Target, a bacterial carrier domain-containing protein: MLDNHPQILSVVQEVIHQSSGVSLDRITPESTLFDDLAIDSIDMVDILFNLERKYAIELKIGEIEQYSKAEMGNEPFEIDQVITEKGLEVLRRIIPEIDATKLVQGITIHDIIRLITVRSLANMVAVQIDKKNS

Starting minibinder: NEEEEEEEEEEEEEEEEGESSSTKRFKRRMRRLLALLYKIKRRSGDGESSEELEEIIEKMEEALDSGPPSEDAIKEIDEDLLRFLIRN

Modelled complex:
Amino acid sequence: MLDNHPQILSVVQEVIHQSSGVSLDRITPESTLFDDLAIDSIDMVDILFNLERKYAIELKIGEIEQYSKAEMGNEPFEIDQVITEKGLEVLRRIIPEIDATKLVQGITIHDIIRLITVRSLANMVAVQIDKKNS
Amino acid sequence: NEEEEEEEEEEEEEEEEGESSSTKRFKRRMRRLLALLYKIKRRSGDGESSEELEEIIEKMEEALDSGPPSEDAIKEIDEDLLRFLIRN
Repeated sequence: MLDNHPQILSVVQEVIHQSSGVSLDRITPESTLFDDLAIDSIDMVDILFNLERKYAIELKIGEIEQYSKAEMGNEPFEIDQVITEKGLEVLRRIIPEIDATKLVQGITIHDIIRLITVRSLANMVAVQIDKKNS
Repeated sequence: NEEEEEEEEEEEEEEEEGESSSTKRFKRRMRRLLALLYKIKRRSGDGESSEELEEIIEKMEEALDSGPPSEDAIKEIDEDLLRFLIRN
């Protein structure tokens, strides 16, 4: 968990700064990567790759969807890429770092990645480090 | 012989005269990303995510070859990358 790894947040902030050029004082733990910081998909791949190499881990954003689907049972997580009401309830539990006021009806799978914050990314890194060490 | 540090980078690319500086910057970032995607593809082996990645790579190579890419082509590649990231 992120609490067991106090340096990860600052490392993630630095990697985002180096990859995107966004100034460090704009990269807050609550900033969303794509909307608040205007990071695009190219920068995102670069950020993930550098974090993977720095910590010798695998970062898979798609695991958010996989973990959510595992809690859905037989109910669909999305219909025509729009997340179902049950899917939203699962997301609120799995990624509590995301601003829950943005998990509204009508959002799509693509919208989820835009809600990922700096803190969300740092927590994902911490989880993968804990998995590697176990 | 004089001692010389190895500095070779294989990221050198030839760009056509007349391209805007924003287009040159975009193409340089695309080529860097393309190199990263090839490394990821080699790690992933053969599978559905490898095929999806190959399609993205083909679009990027076409955009690099065809002069200044349109904003629509750039957005399509960006959307495909997002979908790849969500699924993988």

The target site is mostly helical. It has a hydrophobic stretch at Ile42, Met44, Val45 and Phe49, bordered by the acidic Asp40, Asp43, Asp46 and Glu52, and a neighbouring patch around Phe34, His110 and Ile113. The binder lays helix 2 along the first stretch, with arginines facing the acids, while helix 4 reaches from the target's Ser41 toward Ile113. All structures and binding effects here are computed, not measured.

We begin with L85P, which makes for a worse predicted binder. The binder's Leu85 rests on the target's Met44 and Val45, and with proline there the complex cannot be modelled with confidence. Proline offers less hydrophobic reach and no backbone NH, so it may compromise both the packing and helix 4.

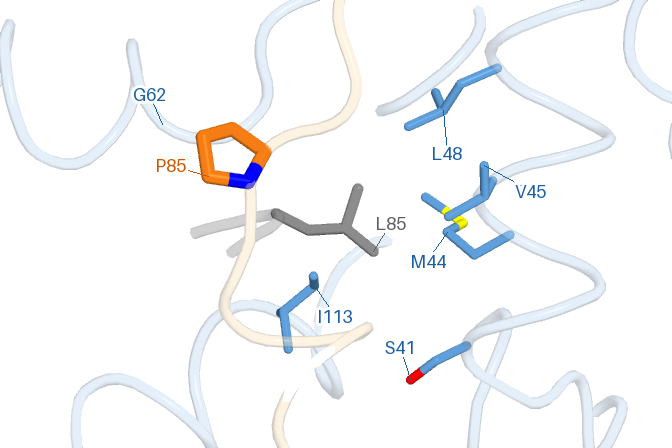
L85P overlaid on the earlier pose near Met44 and Val45, with the old side chain gray, the new one orange and target residues blue. These views use one predicted model apiece and draw its polar contacts as dashes; the text counts only contacts that most of the models share.

The next step is R87F, and the computed verdict is inconsequential. The binder's Arg87 has no steady partner, while phenylalanine lies against the target's Glu65 and Ile109. That added contact brings no clear benefit, so arginine stays.

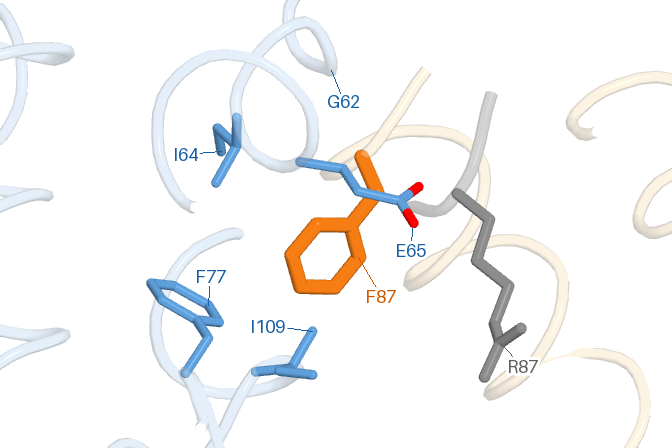
R87F with the target's Glu65 and Ile109.

With D78L/L82M, the binder is likely tighter than the running best. Leu78 gives up some of aspartate's hydrogen bonding to the target's Ser41, but keeps a backbone hydrogen bond and gains contact with Ile42. Met82 retains the target's Ile113 and also reaches Phe34. Wider hydrophobic coverage, or removing a negative charge near the target's Asp40, could explain the gain. Both substitutions carry forward, with their separate contributions unknown.

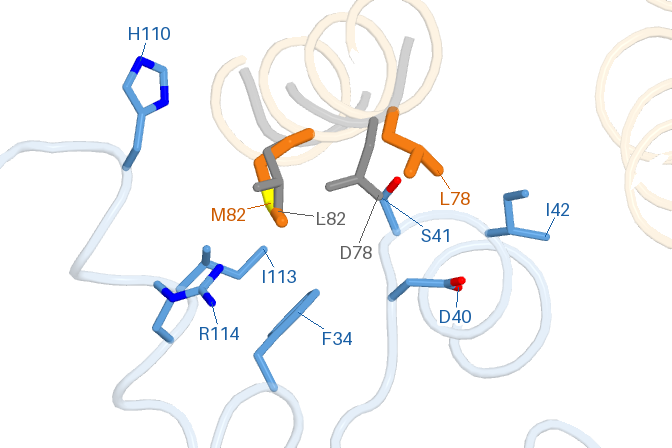
D78L/L82M with the target's Phe34, Ser41, Ile42 and Ile113.

If we introduce L36I, we can expect tighter binding. Isoleucine touches the same target residues as leucine, Asp46 and Phe49, and the binder's Ile86 actually loses a backbone hydrogen bond to the target's Gly62. The contacts don't explain the gain, though the branched shape may fit better. Ile36 joins the running best.

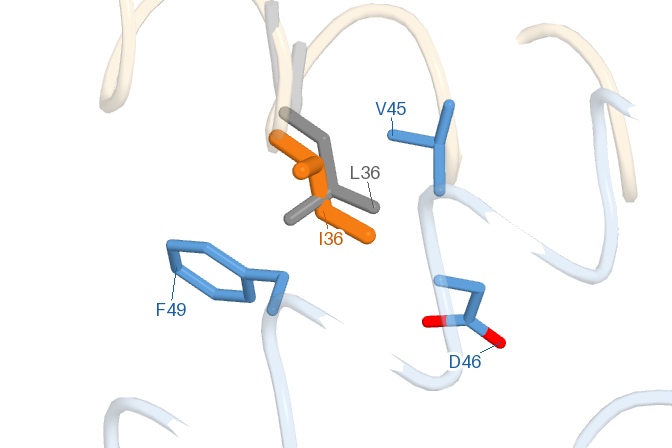
L36I with the target's Val45, Asp46 and Phe49.

R32Y/R43H/L78N is likely a major setback. Tyr32 replaces a salt bridge to the target's Asp46 with a hydrogen bond and packing, and His43 drops the salt bridge to Glu52. Asn78 hydrogen-bonds to the target's Ser41 but no longer covers Asp40 and Ile42. Charge pairing and hydrophobic contact suffer together, so the blame cannot be divided.

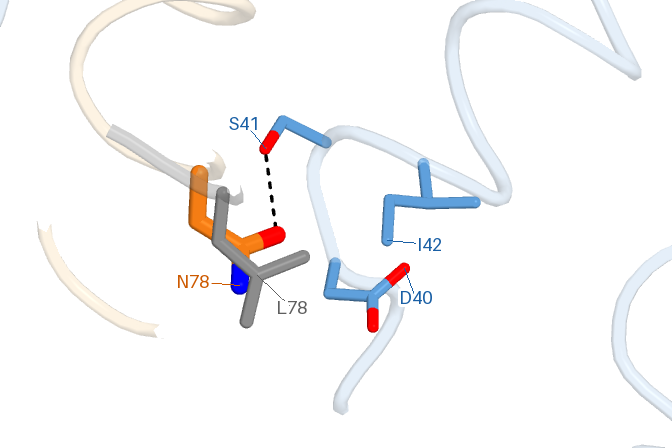
L78N with the target's Asp40, Ser41 and Ile42.

Against the target, D46N/E52S/M82F makes for a worse binder in the model. The binder's positions 46 and 52 have no steady target contact before or after. Phe82 trades the target's Ser41 for His110 and Arg114 while keeping Phe34 and Ile113, and the binder's Leu85 slips off Ile113. The cost could come from that rearrangement or from the other two substitutions.

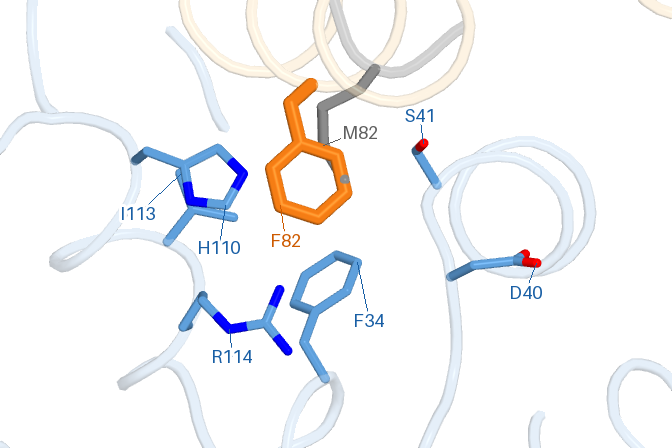
M82F with the target's Phe34, His110, Ile113 and Arg114.

For R29K/M30I/L33W, the predicted verdict is strongly detrimental. In the running best, Arg29 pairs with the target's Asp40 and Asp43, Leu33 sits on Ile42 and Val45, and Met30 only grazes Ile42. The variant yields no reliable pose. Lysine may span the acids less well than arginine, and tryptophan may be too bulky.

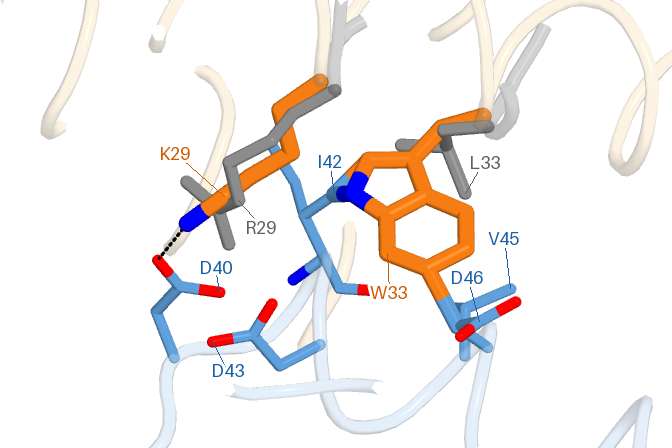
R29K/L33W with the target's Asp40, Ile42, Asp43 and Val45.

I40Q/L78M leaves the binder likely looser than the running best. Met78 reproduces leucine's contacts, but Gln40 loses isoleucine's hold on the target's Phe49, and the binder's Lys39 and Ile36 lose contact with Phe49 and Asp46 respectively. This suggests, without isolating it, weaker packing along that part of helix 2.

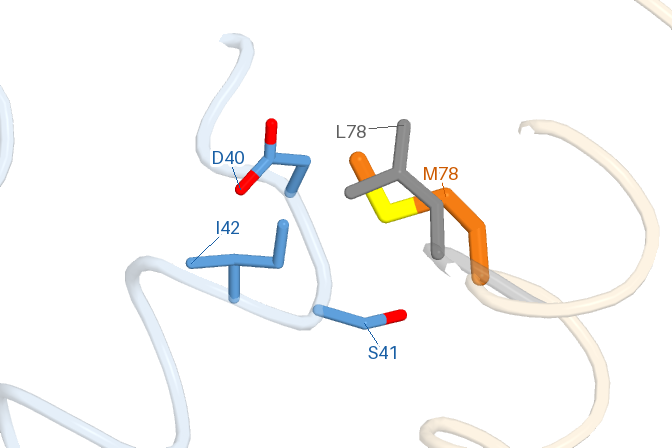
L78M with the target's Asp40, Ser41 and Ile42.

If we make L85Q, the prediction is much looser binding. The binder's Leu85 now touches the target's Ser41, Met44, Val45 and Ile113, whereas glutamine keeps only Met44 and Val45. This substitution comes alone, and the probable lesson is that a polar amide is a poor match for this greasy pocket.

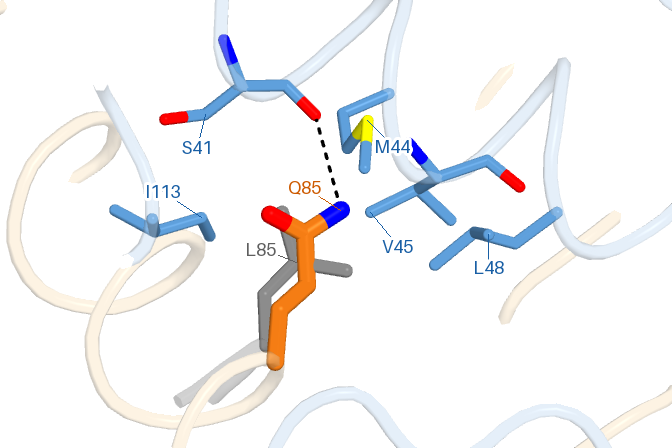
L85Q with the target's Ser41, Met44, Val45 and Ile113.

F26W/G47P/E51A is likely an improvement. Trp26 loses phenylalanine's steady contact with the target's Ile42, and the binder's positions 47 and 51 are off the interface either way, so contacts offer no explanation. Proline and alanine might steady helix 3, but that is conjecture. All three are kept.

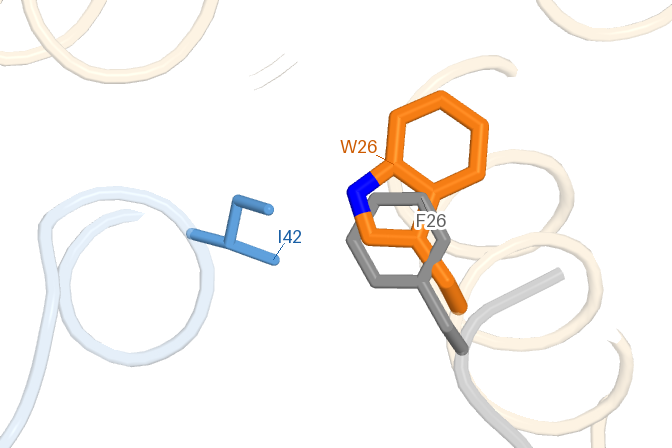
F26W with the target's Ile42.

I36V/L78F makes for a far worse predicted binder. The shorter Val36 keeps the target's Phe49 but loses Asp46, while Phe78 has the same partners as leucine. Elsewhere, the binder's Ile40 regains Phe49 and Ile86 regains its bond to Gly62. These changes hardly account for so large a drop, though a poor fit at either substituted position could.

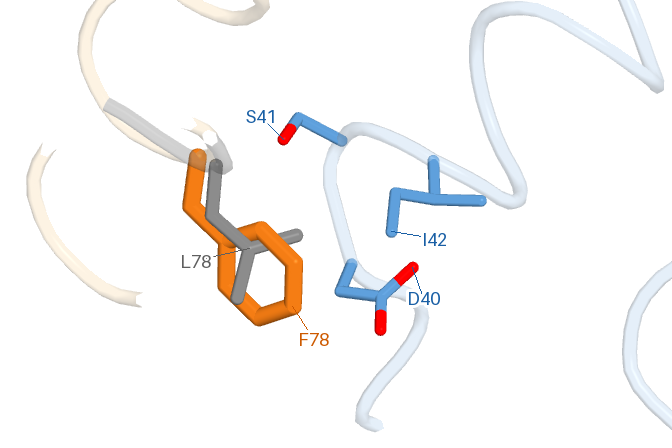
L78F with the target's Asp40, Ser41 and Ile42.

The computed verdict on R25H/L85A is severely detrimental, and the model cannot place the binder convincingly. The binder's Arg25 has no steady target contact to lose, so suspicion falls on Ala85, whose methyl group would leave much of the pocket by the target's Met44 and Val45 empty.

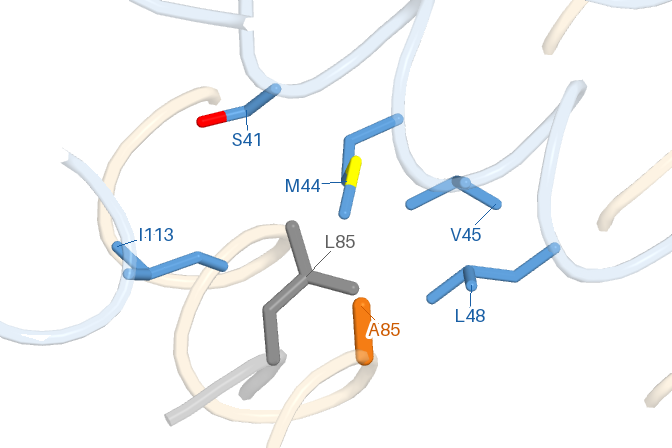
L85A with the target's Met44, Val45 and Ile113.

With I36M/L81M/I86Q, the binder is likely far looser than the running best. Three hydrophobic contacts are altered at once: Ile36 on the target's Asp46 and Phe49, Leu81 on Ile42, and Ile86 on His110 and Ile113. No trustworthy pose emerges, so we cannot tell whether the flexible methionines or the polar glutamine matter more.

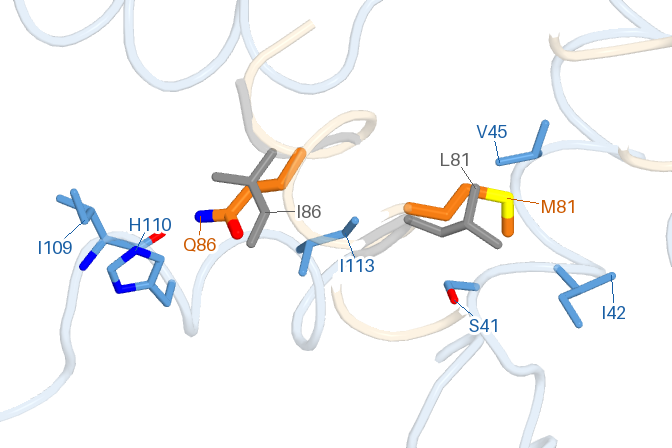
L81M/I86Q overlaid on the earlier pose near the target's Ile42, His110 and Ile113.

If we introduce E6I/M82I/L85V, we should expect much looser binding. The binder's position 6 stays off the interface. Ile82 loses the target's Phe34, and Val85 abandons all of leucine's partners, touching Ile61 instead. Short, beta-branched side chains seem unable to reach the same surfaces from this helix.

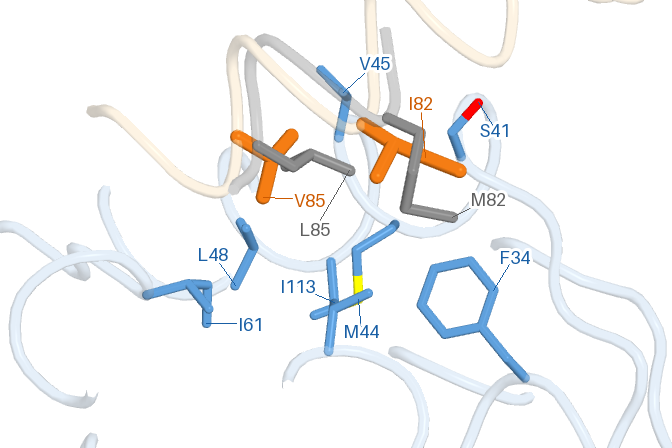
M82I/L85V with the target's Phe34, Met44, Val45, Ile61 and Ile113.

R25Y/R83D/I86A is likely an improvement. Tyr25, like the arginine it replaces, makes no steady contact. Asp83 adds a hydrogen bond to the target's His110, and Ala86 touches Ile109 where isoleucine met His110 and Ile113. Helix 4 appears to resettle: Met82 trades the target's Ser41 for His110, and Leu85 loses Ile113 but gains a backbone hydrogen bond to Gly62. The whole set becomes the running best.

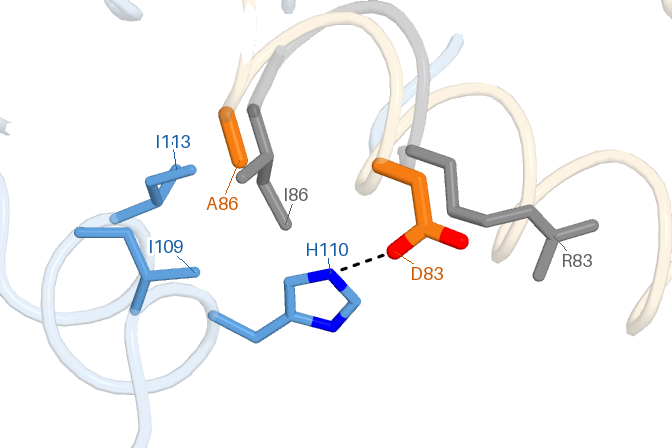
R83D/I86A with the target's Ile109, His110 and Ile113.

Against the target, S50I/M60I/M82F makes for a better binder by prediction, and it carries forward. The binder's positions 50 and 60 make no steady target contact. Phe82 adds the target's Arg114 to Phe34, His110 and Ile113, while the binder's Ile36 and Leu81 both gain Val45. M82F also appeared in an earlier losing step, so either its value depends on context, perhaps the smaller Ala86 nearby, or the accompanying substitutions decide the outcome.

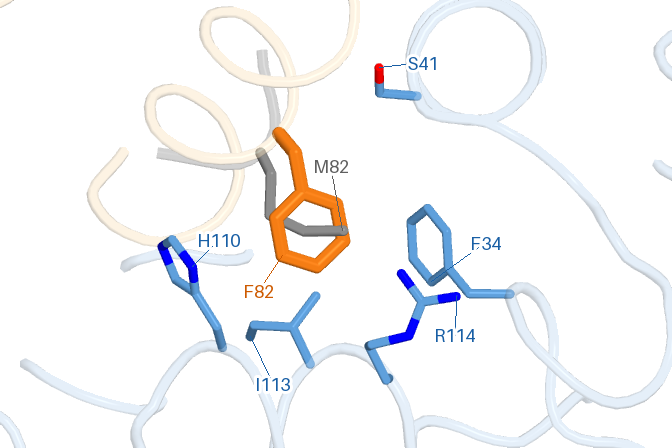
M82F with the target's Phe34, His110, Ile113 and Arg114.

For L33V/F82L/R87K, the modelled verdict is inconsequential. Val33 keeps the target's Ile42 and Val45. Leu82 holds Phe34 and Ile113 but exchanges His110 and Arg114 for Ser41. Lys87 touches the target's His110, giving up the salt bridges that Arg87 now makes with Glu65 and Glu78. Gains and losses may cancel, and the running best stands.

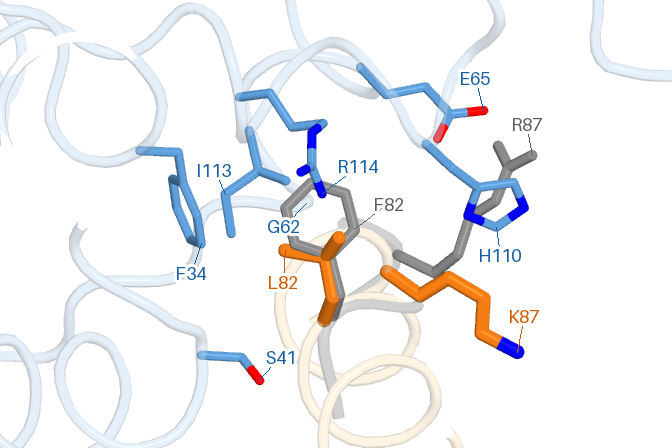
F82L/R87K with the target's Phe34, Glu65, His110 and Ile113.

L78F/F82V/L85A gives a binder likely much looser than the running best, with no dependable pose. Valine and alanine shrink the side chains covering the target's Phe34 and Met44/Val45 patches, while position 78 grows bulkier beside Ile42. L78F and L85A each featured in an earlier large loss, though neither is tested alone.

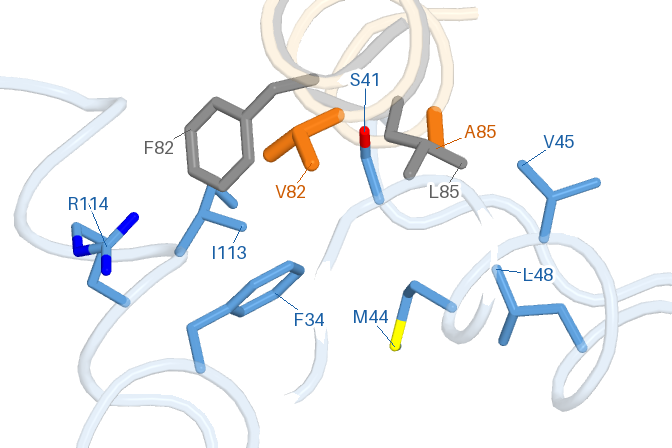
F82V/L85A overlaid on the earlier pose near the target's Phe34, Met44, Val45 and Ile113.

If we introduce D83R, the forecast is steady binding. Arginine leans against the target's His110 in place of aspartate's hydrogen bond, and nearby contacts shuffle. That hydrogen bond therefore looks dispensable, and probably is not the main source of the earlier R25Y/R83D/I86A gain. Asp83 stays.

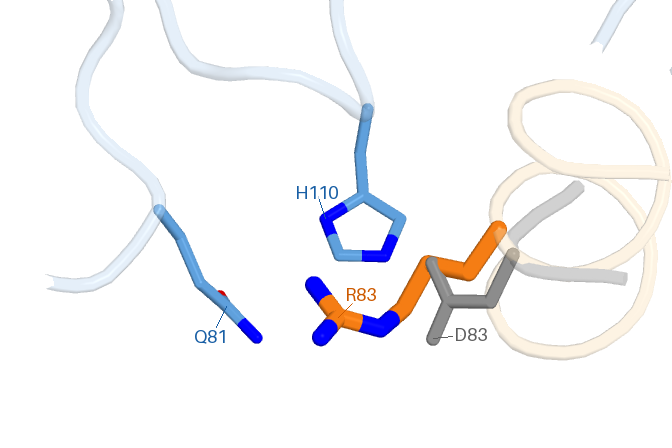
D83R with the target's Gln81 and His110.

The overall best is the design reached with S50I/M60I/M82F: NEEEEEEEEEEEEEEEEGESSSTKYWKRRMRRLLAILYKIKRRSGDPESIAELEEIIEKIEEALDSGPPSEDAIKEILEDLFDFLARN

It carries R25Y/F26W/L36I/G47P/S50I/E51A/M60I/D78L/L82F/R83D/I86A and is predicted to bind far better than the start. Its interface is confidently modelled, and here Trp26 does contact the target's Ile42.

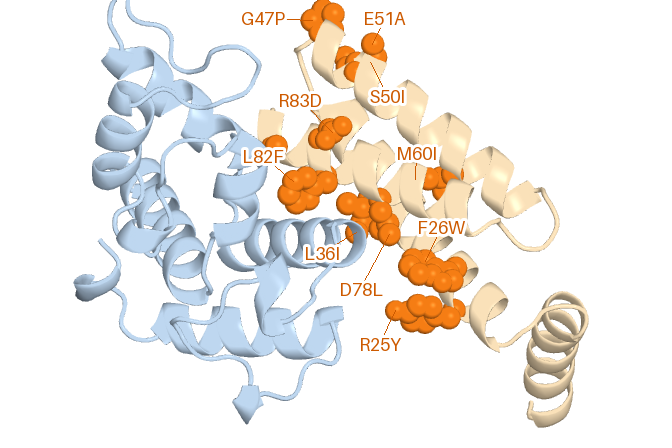
The final complex, with the target pale blue, the binder pale orange and side chains that differ from the start as orange spheres.

For this target, the predictions favor a well-fitted hydrophobic core with positive charges around it. The clearest preference is leucine at binder position 85, against the target's Met44 and Val45: every variant with proline, glutamine, alanine or valine there fares worse. Position 82 suits a hydrophobic side chain that reaches the target's Phe34 and Ile113, such as phenylalanine, methionine or leucine. The favored design also has Leu78 and Leu81 by the target's Ser41 and Ile42, a modest aliphatic residue at 33, and Ile36 against Phe49, where isoleucine beats leucine in a direct comparison.

The binder's Arg29, Arg32 and Arg43 complement the target's Asp40/Asp43, Asp46 and Glu52 and look worth keeping, although they are only changed in combinations. Binder positions 83 and 87 are more forgiving, and alanine is accommodated at 86. The predictions argue against shrinking the side chain at 85 or making it polar, and more tentatively against short branched residues at 82, bulky aromatics at 33 or 78, and removing the arginines that face the acids.